# Editing a minibinder against a bacterial prolyl isomerase

The starting design was a 63-residue minibinder set against a bacterial peptidyl-prolyl cis-trans isomerase. All structures and binding outcomes described here were computed by a predictive model, and none was measured.

Target sequence: MKTATIETNKGIITLELYDDKTPKTVANFEKLAGEAYYDGLKFHRVIEDFMIQGGCPKGDGTGGPGYTFEDEFHPDLKHDGPGVLSMANAGPNTNGSQFFITHVETSWLDGKHSVFGRVTEGQDVVNAIQQGDEIKKVTVSS

Starting design: RNVIARHMIEALEEIEKGNYDKALEIMKEGVKENPALAEIYLSPQFSYMFPPEVIEKLRRYLQ

Folding the sequences together gives this model.
């Protein structure tokens, strides 16, 4: 099991990453975090009672790391409550760098967005994030 | 009683049944109840789950 921390201007979000069930997606997230890819990026899309979304280098939802990779769905991983970490995309097999964390259950996204982790501490920070808030640092550890 | 989830699920269920006009009406009602649904329905990240013709009709309605 791997752990991630997302340090924000509103506090720290601690997450478990499902590196056993979603190894490709977790490896991509870990690689980008290790390159400081997310440092200084913003939560560019925040929708009350839905989710917070970040990880776009352009800050407008159109950016990514210069590549895309396939969806990684697991039958045990669902958008079944708050604190689900999942990949944003623009349709099938278009995962890049952008991710979102849920405020609430978003089960209608199951099978459409790759769930790859969950919040273990700091859901209150997730819930306090507003559009334009900053990702200061993302760290992945074993 | 997540308003977003309820309207999304109901609209998608009508799409599955082929009831595009009914799905569009659910989507319009949802936007009235929570305007954030307009951004969700029209966002590239989520709009691909709906037929393009339904999304275009919603876009024109909201202009």
């Amino acid at each position: 099991m791997k752990t991630a921390t997302i340090e924000t201007n509103k506090g720290i979000i601690t997450l478990e990453l499902y590196d056993d069930k979603t190894p490709k997606t977790v490896a991509n997230f870990e690689k980008l975090a290790g390159e400081a890819y997310y440092d200084g990026l913003k939560f560019h899309r925040v929708i009350e009672d839905f989710m917070i979304q970040g990880g776009c280098p352009k800050g407008d939802g159109t950016g990514g790391p210069g590549y895309t990779f396939e969806d990684e769905f697991h039958p045990d991983l669902k958008h079944d409550g708050p604190g689900v970490l999942s990949m944003a995309n623009a349709g099938p097999n278009t995962n890049g760098s952008q991710f979102f964390i849920t405020h609430v259950e978003t089960s209608w996204l199951d099978g459409k967005h790759s769930v790859f982790g969950r919040v273990t501490e700091g859901q209150d920070v997730v819930n306090a994030i507003q559009q334009g808030d900053e990702i200061k640092k993302v760290t992945v550890s074993s | 009683r997540n308003v977003i989830a309820r309207h999304m699920i109901e609209a998608l269920e009508e799409i599955e049944k082929g009831n595009y006009d009914k799905a569009l009406e659910i989507m319009k009602e949802g936007v009235k109840e929570n305007p954030a649904l307009a951004e969700i329905y029209l966002s590239p990240q989520f709009s691909y789950m709906f037929p393009p013709e339904v999304i275009e009709k919603l876009r024109r309605y909201l202009q």

The binder's first helix laid Ile4, Ala5, Met8 and Ile9 against target Trp108, while nearby Asn2 hydrogen-bonded to the backbone of target Asp49. From the third helix, Glu39 formed a salt bridge with target Arg45 and touched target Ile47, and Ile40 rested on target Ile47 and Phe50.

In the binder loop that followed, Ser43 and Gln45 hydrogen-bonded to target Arg45, and the Gln45 backbone bonded to target His113. Binder Phe46 met target Phe50 and Leu109, binder Tyr48 lay over target Gly91 and Pro92, and binder Met49 leaned on target Leu109 and Lys112.

Each mutant was built on and compared with the reference, the best design up to that point. Edits always name binder residues.

Mutant 1. The edit was p.Tyr48Trp, and predicted binding improved greatly. The loop tyrosine had covered target Gly91 and Pro92 and hydrogen-bonded to the Lys112 backbone. Tryptophan covered the same pair, also lay against target Ala90 and Lys112, and bonded to target Asn89 instead. Its broader ring probably suited this loop surface well enough to outweigh the hydrogen bonds lost from binder Ser43 to target Arg45 and from the binder Gln45 backbone to target His113. This became the reference.

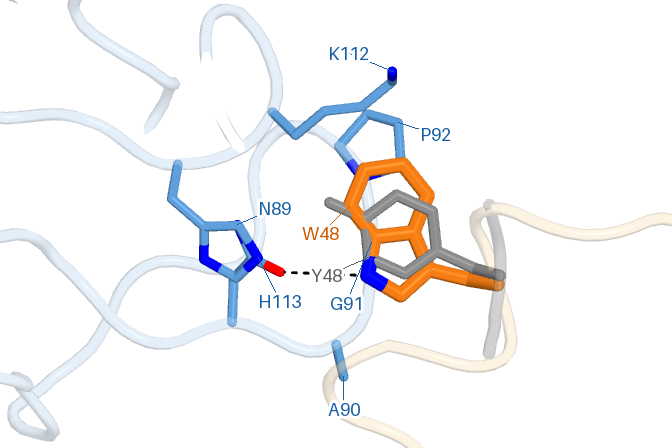
The p.Tyr48Trp edit, with the old side chain in gray, the new one in orange, and target residues including Asn89, Pro92 and Lys112 in blue. The close-ups each come from a single predicted structure, whose polar contacts are dashed; the text goes by what most predictions agree on, which may be fewer bonds.

Mutant 2. With p.Ala5Asn, the design ranked far below the reference in predicted binding. Alanine in the first helix had sat against target Trp108. The mutant could not be placed on the target with confidence, so its contacts are unknown, though a larger, polar amide may fit poorly beside that ring. The edit was dropped.

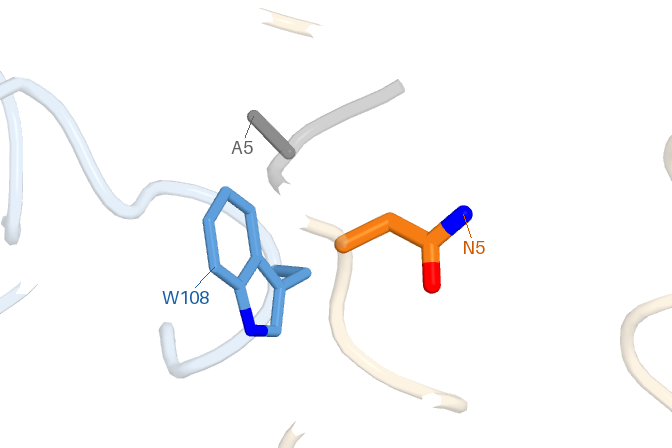
The p.Ala5Asn edit beside target Trp108.

Mutant 3. For p.Glu39Trp, the computed effect on binding was unfavorable. The third helix traded its salt bridge to target Arg45 for packing against Arg45 and Ile47. Binder Phe46 and Met49 gained contact with target His113 and Trp108 respectively, while binder Leu12 lost the contact with Trp108 it had in the reference. The added packing apparently did not repay these losses, and glutamate stayed.

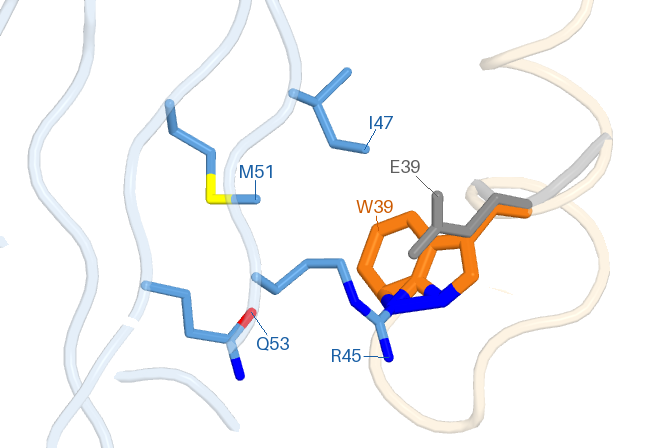
The p.Glu39Trp edit with target Arg45, Ile47, Met51 and Gln53.

Mutant 4. Taken alone, p.Gln45Asp was predicted to bind more tightly than the reference. Glutamine in the loop had offered target Arg45 a hydrogen bond. The shorter, negatively charged aspartate made a salt bridge with it, hydrogen-bonded to target Gln53 and restored the backbone bond to target His113. Binder Ser43 also regained its bond to the arginine, and binder Phe46 met His113. Matching the arginine's charge plausibly helped seat the loop, and the edit was carried forward.

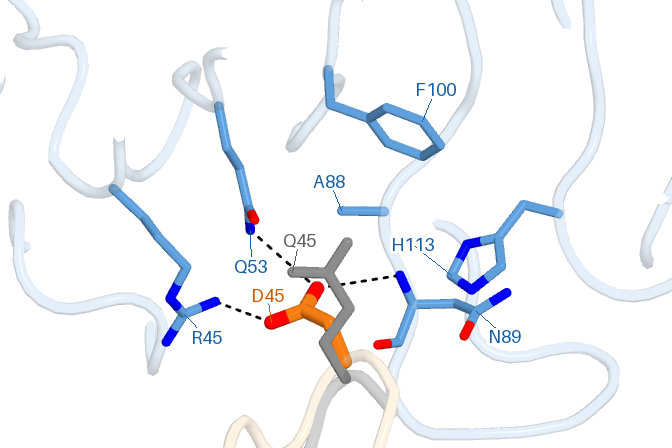
The p.Gln45Asp edit among target residues including Arg45, Gln53 and His113.

Mutant 5. Next came p.Met8Phe, and modelled binding worsened sharply. Both side chains reached from the first helix to target Trp108, so the contacts do not explain the drop. A rigid ring may follow that surface less well than flexible methionine. The reference was unchanged.

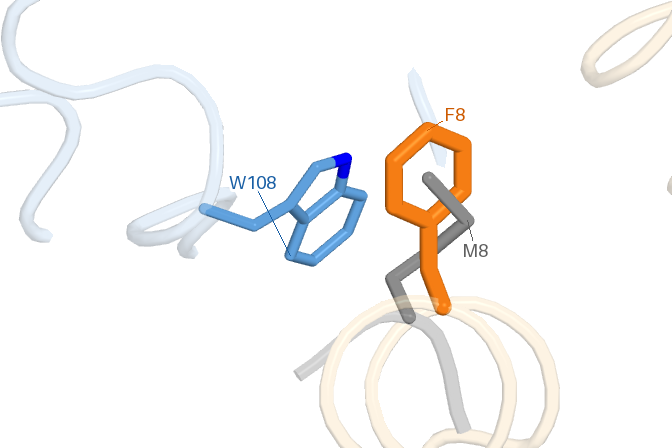
The p.Met8Phe edit next to target Trp108.

Mutant 6. With p.Ala5Asn, now tried on the design carrying Asp45, predicted binding fell far below the reference. Asparagine touched target Trp108 as alanine had, but binder Glu39 lost contact with target Ile47. Accommodating a bigger, polar group may have shifted the binder. Alanine was kept.

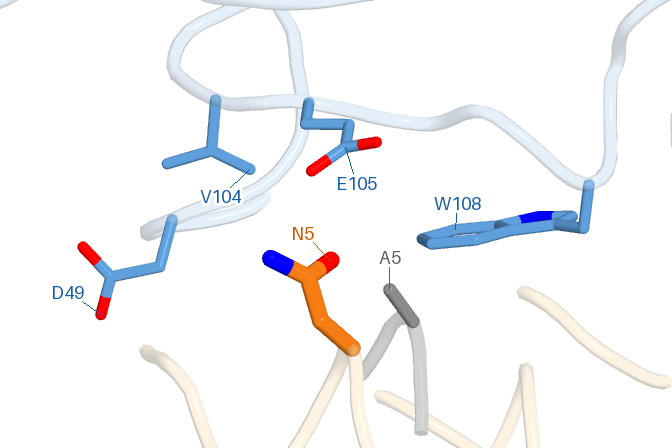
The p.Ala5Asn edit with target Asp49, Val104, Glu105 and Trp108.

Mutant 7. For p.Ile4Val, the predicted effect on binding was favorable. Valine, one carbon smaller, preserved this first-helix contact with target Trp108, and binder Asn34 gained a hydrogen bond to target Asp49. The trimmed side chain may have let the binder settle into a slightly different fit. This mutant became the reference.

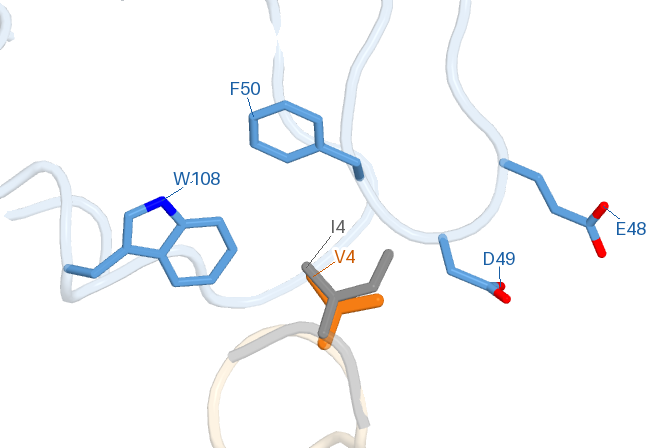
The p.Ile4Val edit with target Glu48, Asp49, Phe50 and Trp108.

Mutant 8. On its own, p.Ile40Ala was expected to bind less tightly than the reference. Alanine in the third helix still touched target Ile47 and Phe50, but it offers much less nonpolar surface, the likely cost. New contacts from binder Val4 to target Phe50, binder Glu39 to target Arg45 and binder Asp45 to the target Asn89 backbone did not compensate. Isoleucine stayed.

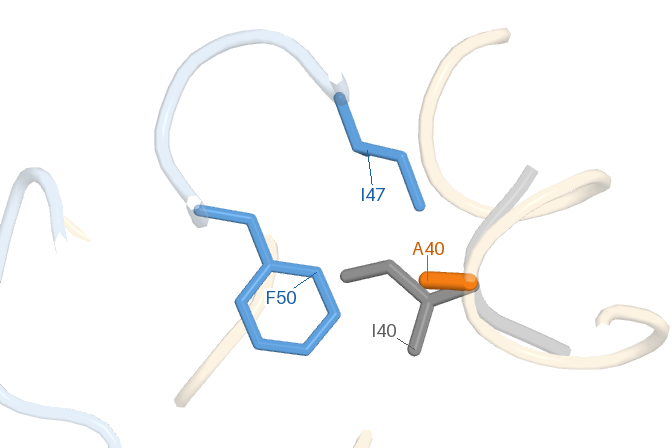
The p.Ile40Ala edit beside target Ile47 and Phe50.

Mutant 9. Here the edit was p.Phe46Thr, and computed binding became much worse. The loop phenylalanine had nestled among target Phe50, Met51, Leu109 and His113, whereas threonine met only target Trp108. Binder Arg1 and Asn2 lost their links to target Glu105, as did binder Asn34 to target Asp49, although binder Glu39 and Asp45 gained contacts. A small, polar side chain probably left this largely hydrophobic pocket unfilled. The edit was discarded.

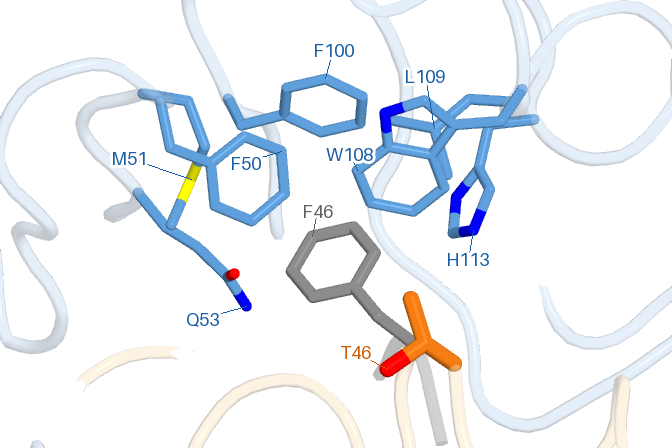
The p.Phe46Thr edit among target residues including Phe50, Met51, Trp108, Leu109 and His113.

Mutant 10. With p.Arg1Gln, the design ranked below the reference in modelled binding. Arginine at the binder's N-terminus had formed a salt bridge with target Glu105, while neutral glutamine found no lasting partner. The charge pair seemed to count even at the end of the chain, and arginine was retained.

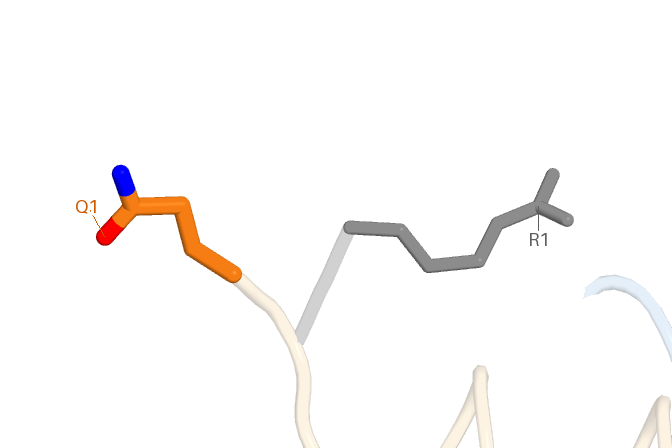
The p.Arg1Gln edit, with the old binder laid onto the new pose and no target residue close enough to draw.

Mutant 11. For p.Phe46Ile, the predicted effect on binding was strongly unfavorable. Isoleucine only grazed target Phe50, Trp108 and Leu109, giving up the ring's contacts with Met51 and His113. Binder Asn2 switched from the backbone of target Glu105 to that of Asp49, binder Asn34 lost its bond, and binder Glu39 exchanged packing for a salt bridge. Alongside the threonine result, this suggested that the pocket needed the ring's size and shape as well as hydrophobicity. Phenylalanine stayed.

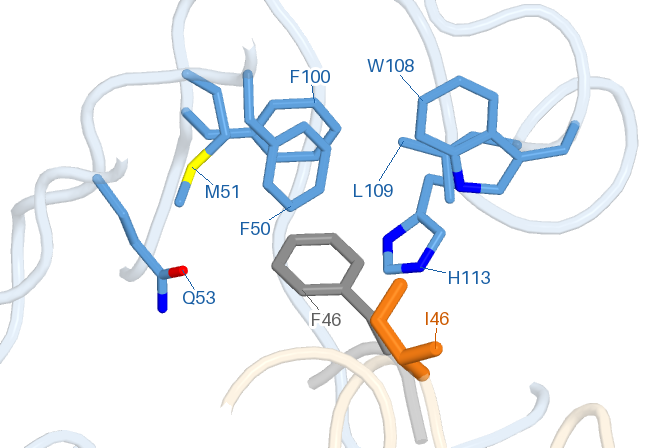
The p.Phe46Ile edit among target residues including Phe50, Trp108 and Leu109.

Mutant 12. By itself, p.Asp45Trp was predicted to bind far less tightly than the reference. Tryptophan lay against target Arg45, Gly61 and Asn89, but the salt bridge and the hydrogen bonds to target Gln53 and His113 disappeared, along with binder Ser43's bond to the arginine. Bulk appeared to be a poor substitute for this polar network, and the edit was dropped.

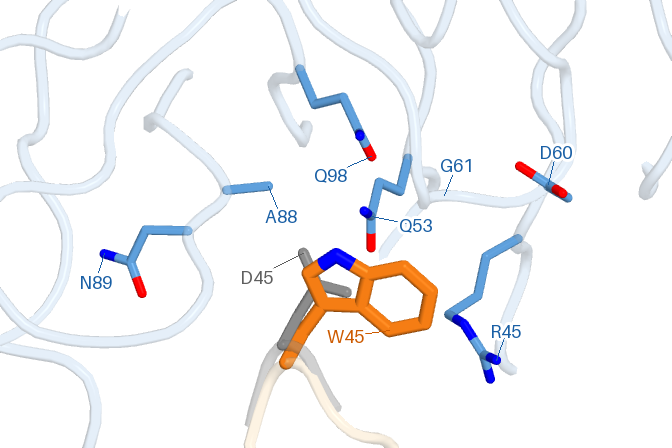
The p.Asp45Trp edit among target residues including Arg45, Gln53, Gly61 and Asn89.

Mutant 13. This time the edit was p.Leu12Val, and modelled binding worsened greatly. Leucine in the first helix had rested on target Trp108, which the shorter valine scarcely reached. Hydrogen bonds from binder Asn2 to target Glu105 and binder Asn34 to target Asp49 also went. Lost reach was a likely cause, perhaps compounded by valine's weaker preference for helices. The reference stood.

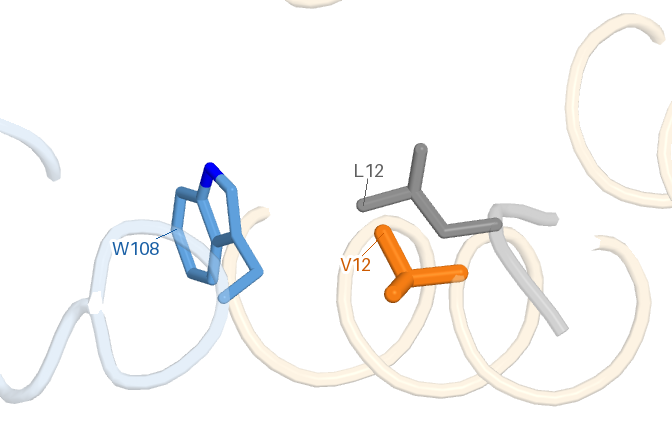
The p.Leu12Val edit near target Trp108.

Mutant 14. With p.Pro44Glu, the design fell far below the reference in computed binding. Proline had only brushed target Arg45 and Asn89, and glutamate made no consistent contact, so the contacts explain little. Proline restricts the backbone and may have held the binder loop in shape for its neighbors. It was kept.

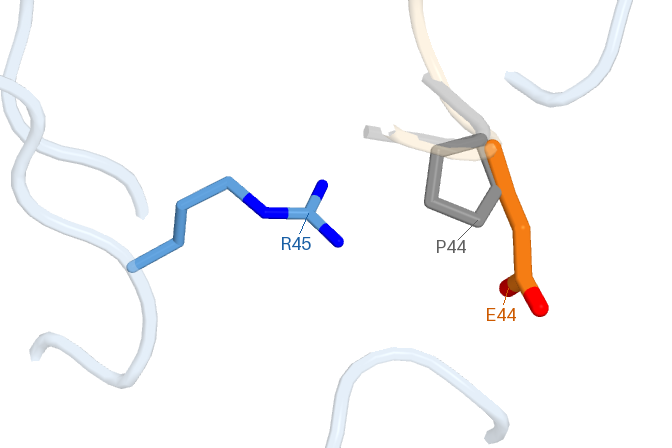
The p.Pro44Glu edit near target Arg45.

Mutant 15. For p.Met8Leu, the expected effect on binding was highly unfavorable. Leucine still lay against target Trp108, but binder Asn2 and Asn34 lost their hydrogen bonds to target Glu105 and Asp49. Since both leucine and phenylalanine fared badly here, methionine's slim, unbranched chain may have mattered more than hydrophobicity alone. The edit was not adopted.

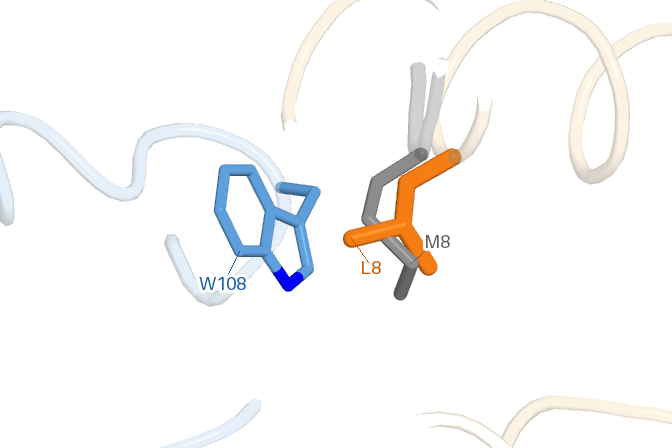
The p.Met8Leu edit beside target Trp108.

Mutant 16. Taken alone, p.Ala5Phe was predicted to bind much more weakly than the reference. Phenylalanine kept alanine's contact with target Trp108 and added Phe50, Val104 and Thr106. However, binder Arg1 lost its salt bridge to target Glu105, and binder Asn34 its bond to target Asp49. As with asparagine, a larger side chain may have wedged the first helix out of position. Alanine stayed.

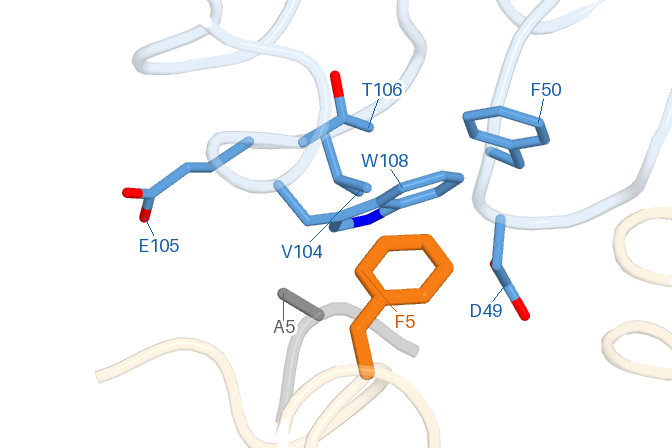
The p.Ala5Phe edit among target residues including Phe50, Val104, Thr106 and Trp108.

The best design overall was mutant 7, carrying p.Ile4Val/p.Gln45Asp/p.Tyr48Trp. Its predicted binding was far better than that of the starting design, and its interface was modelled with confidence.

Final design: RNVVARHMIEALEEIEKGNYDKALEIMKEGVKENPALAEIYLSPDFSWMFPPEVIEKLRRYLQ

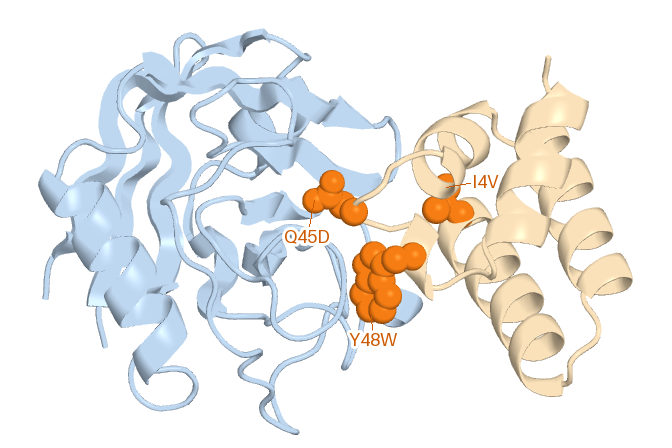
The whole final complex, with the target in pale blue, the binder in pale orange and the side chains that differ from the start as orange spheres.

Against this target, the predictions favored a closely fitted nonpolar helix face on Trp108, made of binder Val4, a small Ala5, a flexible Met8 and a Leu12 long enough to reach. They also favored a full-sized binder Ile40 over target Ile47 and Phe50, and a positive charge at binder position 1 near target Glu105.

In the binder loop, they favored aspartate at 45 facing target Arg45, with Ser43 in support and proline at 44. Phenylalanine at 46 suited the pocket formed by target Phe50, Met51, Leu109 and His113, and tryptophan at 48 suited the target loop from Asn89 to Pro92.

The predictions argued against enlarging binder position 5, putting a branched or aromatic residue at 8, shrinking 12, 40 or 46, and replacing the acids at 39 or 45 with tryptophan. Touching more of the target was not enough: the predictions favored side chains whose size, shape and charge matched the patch they faced.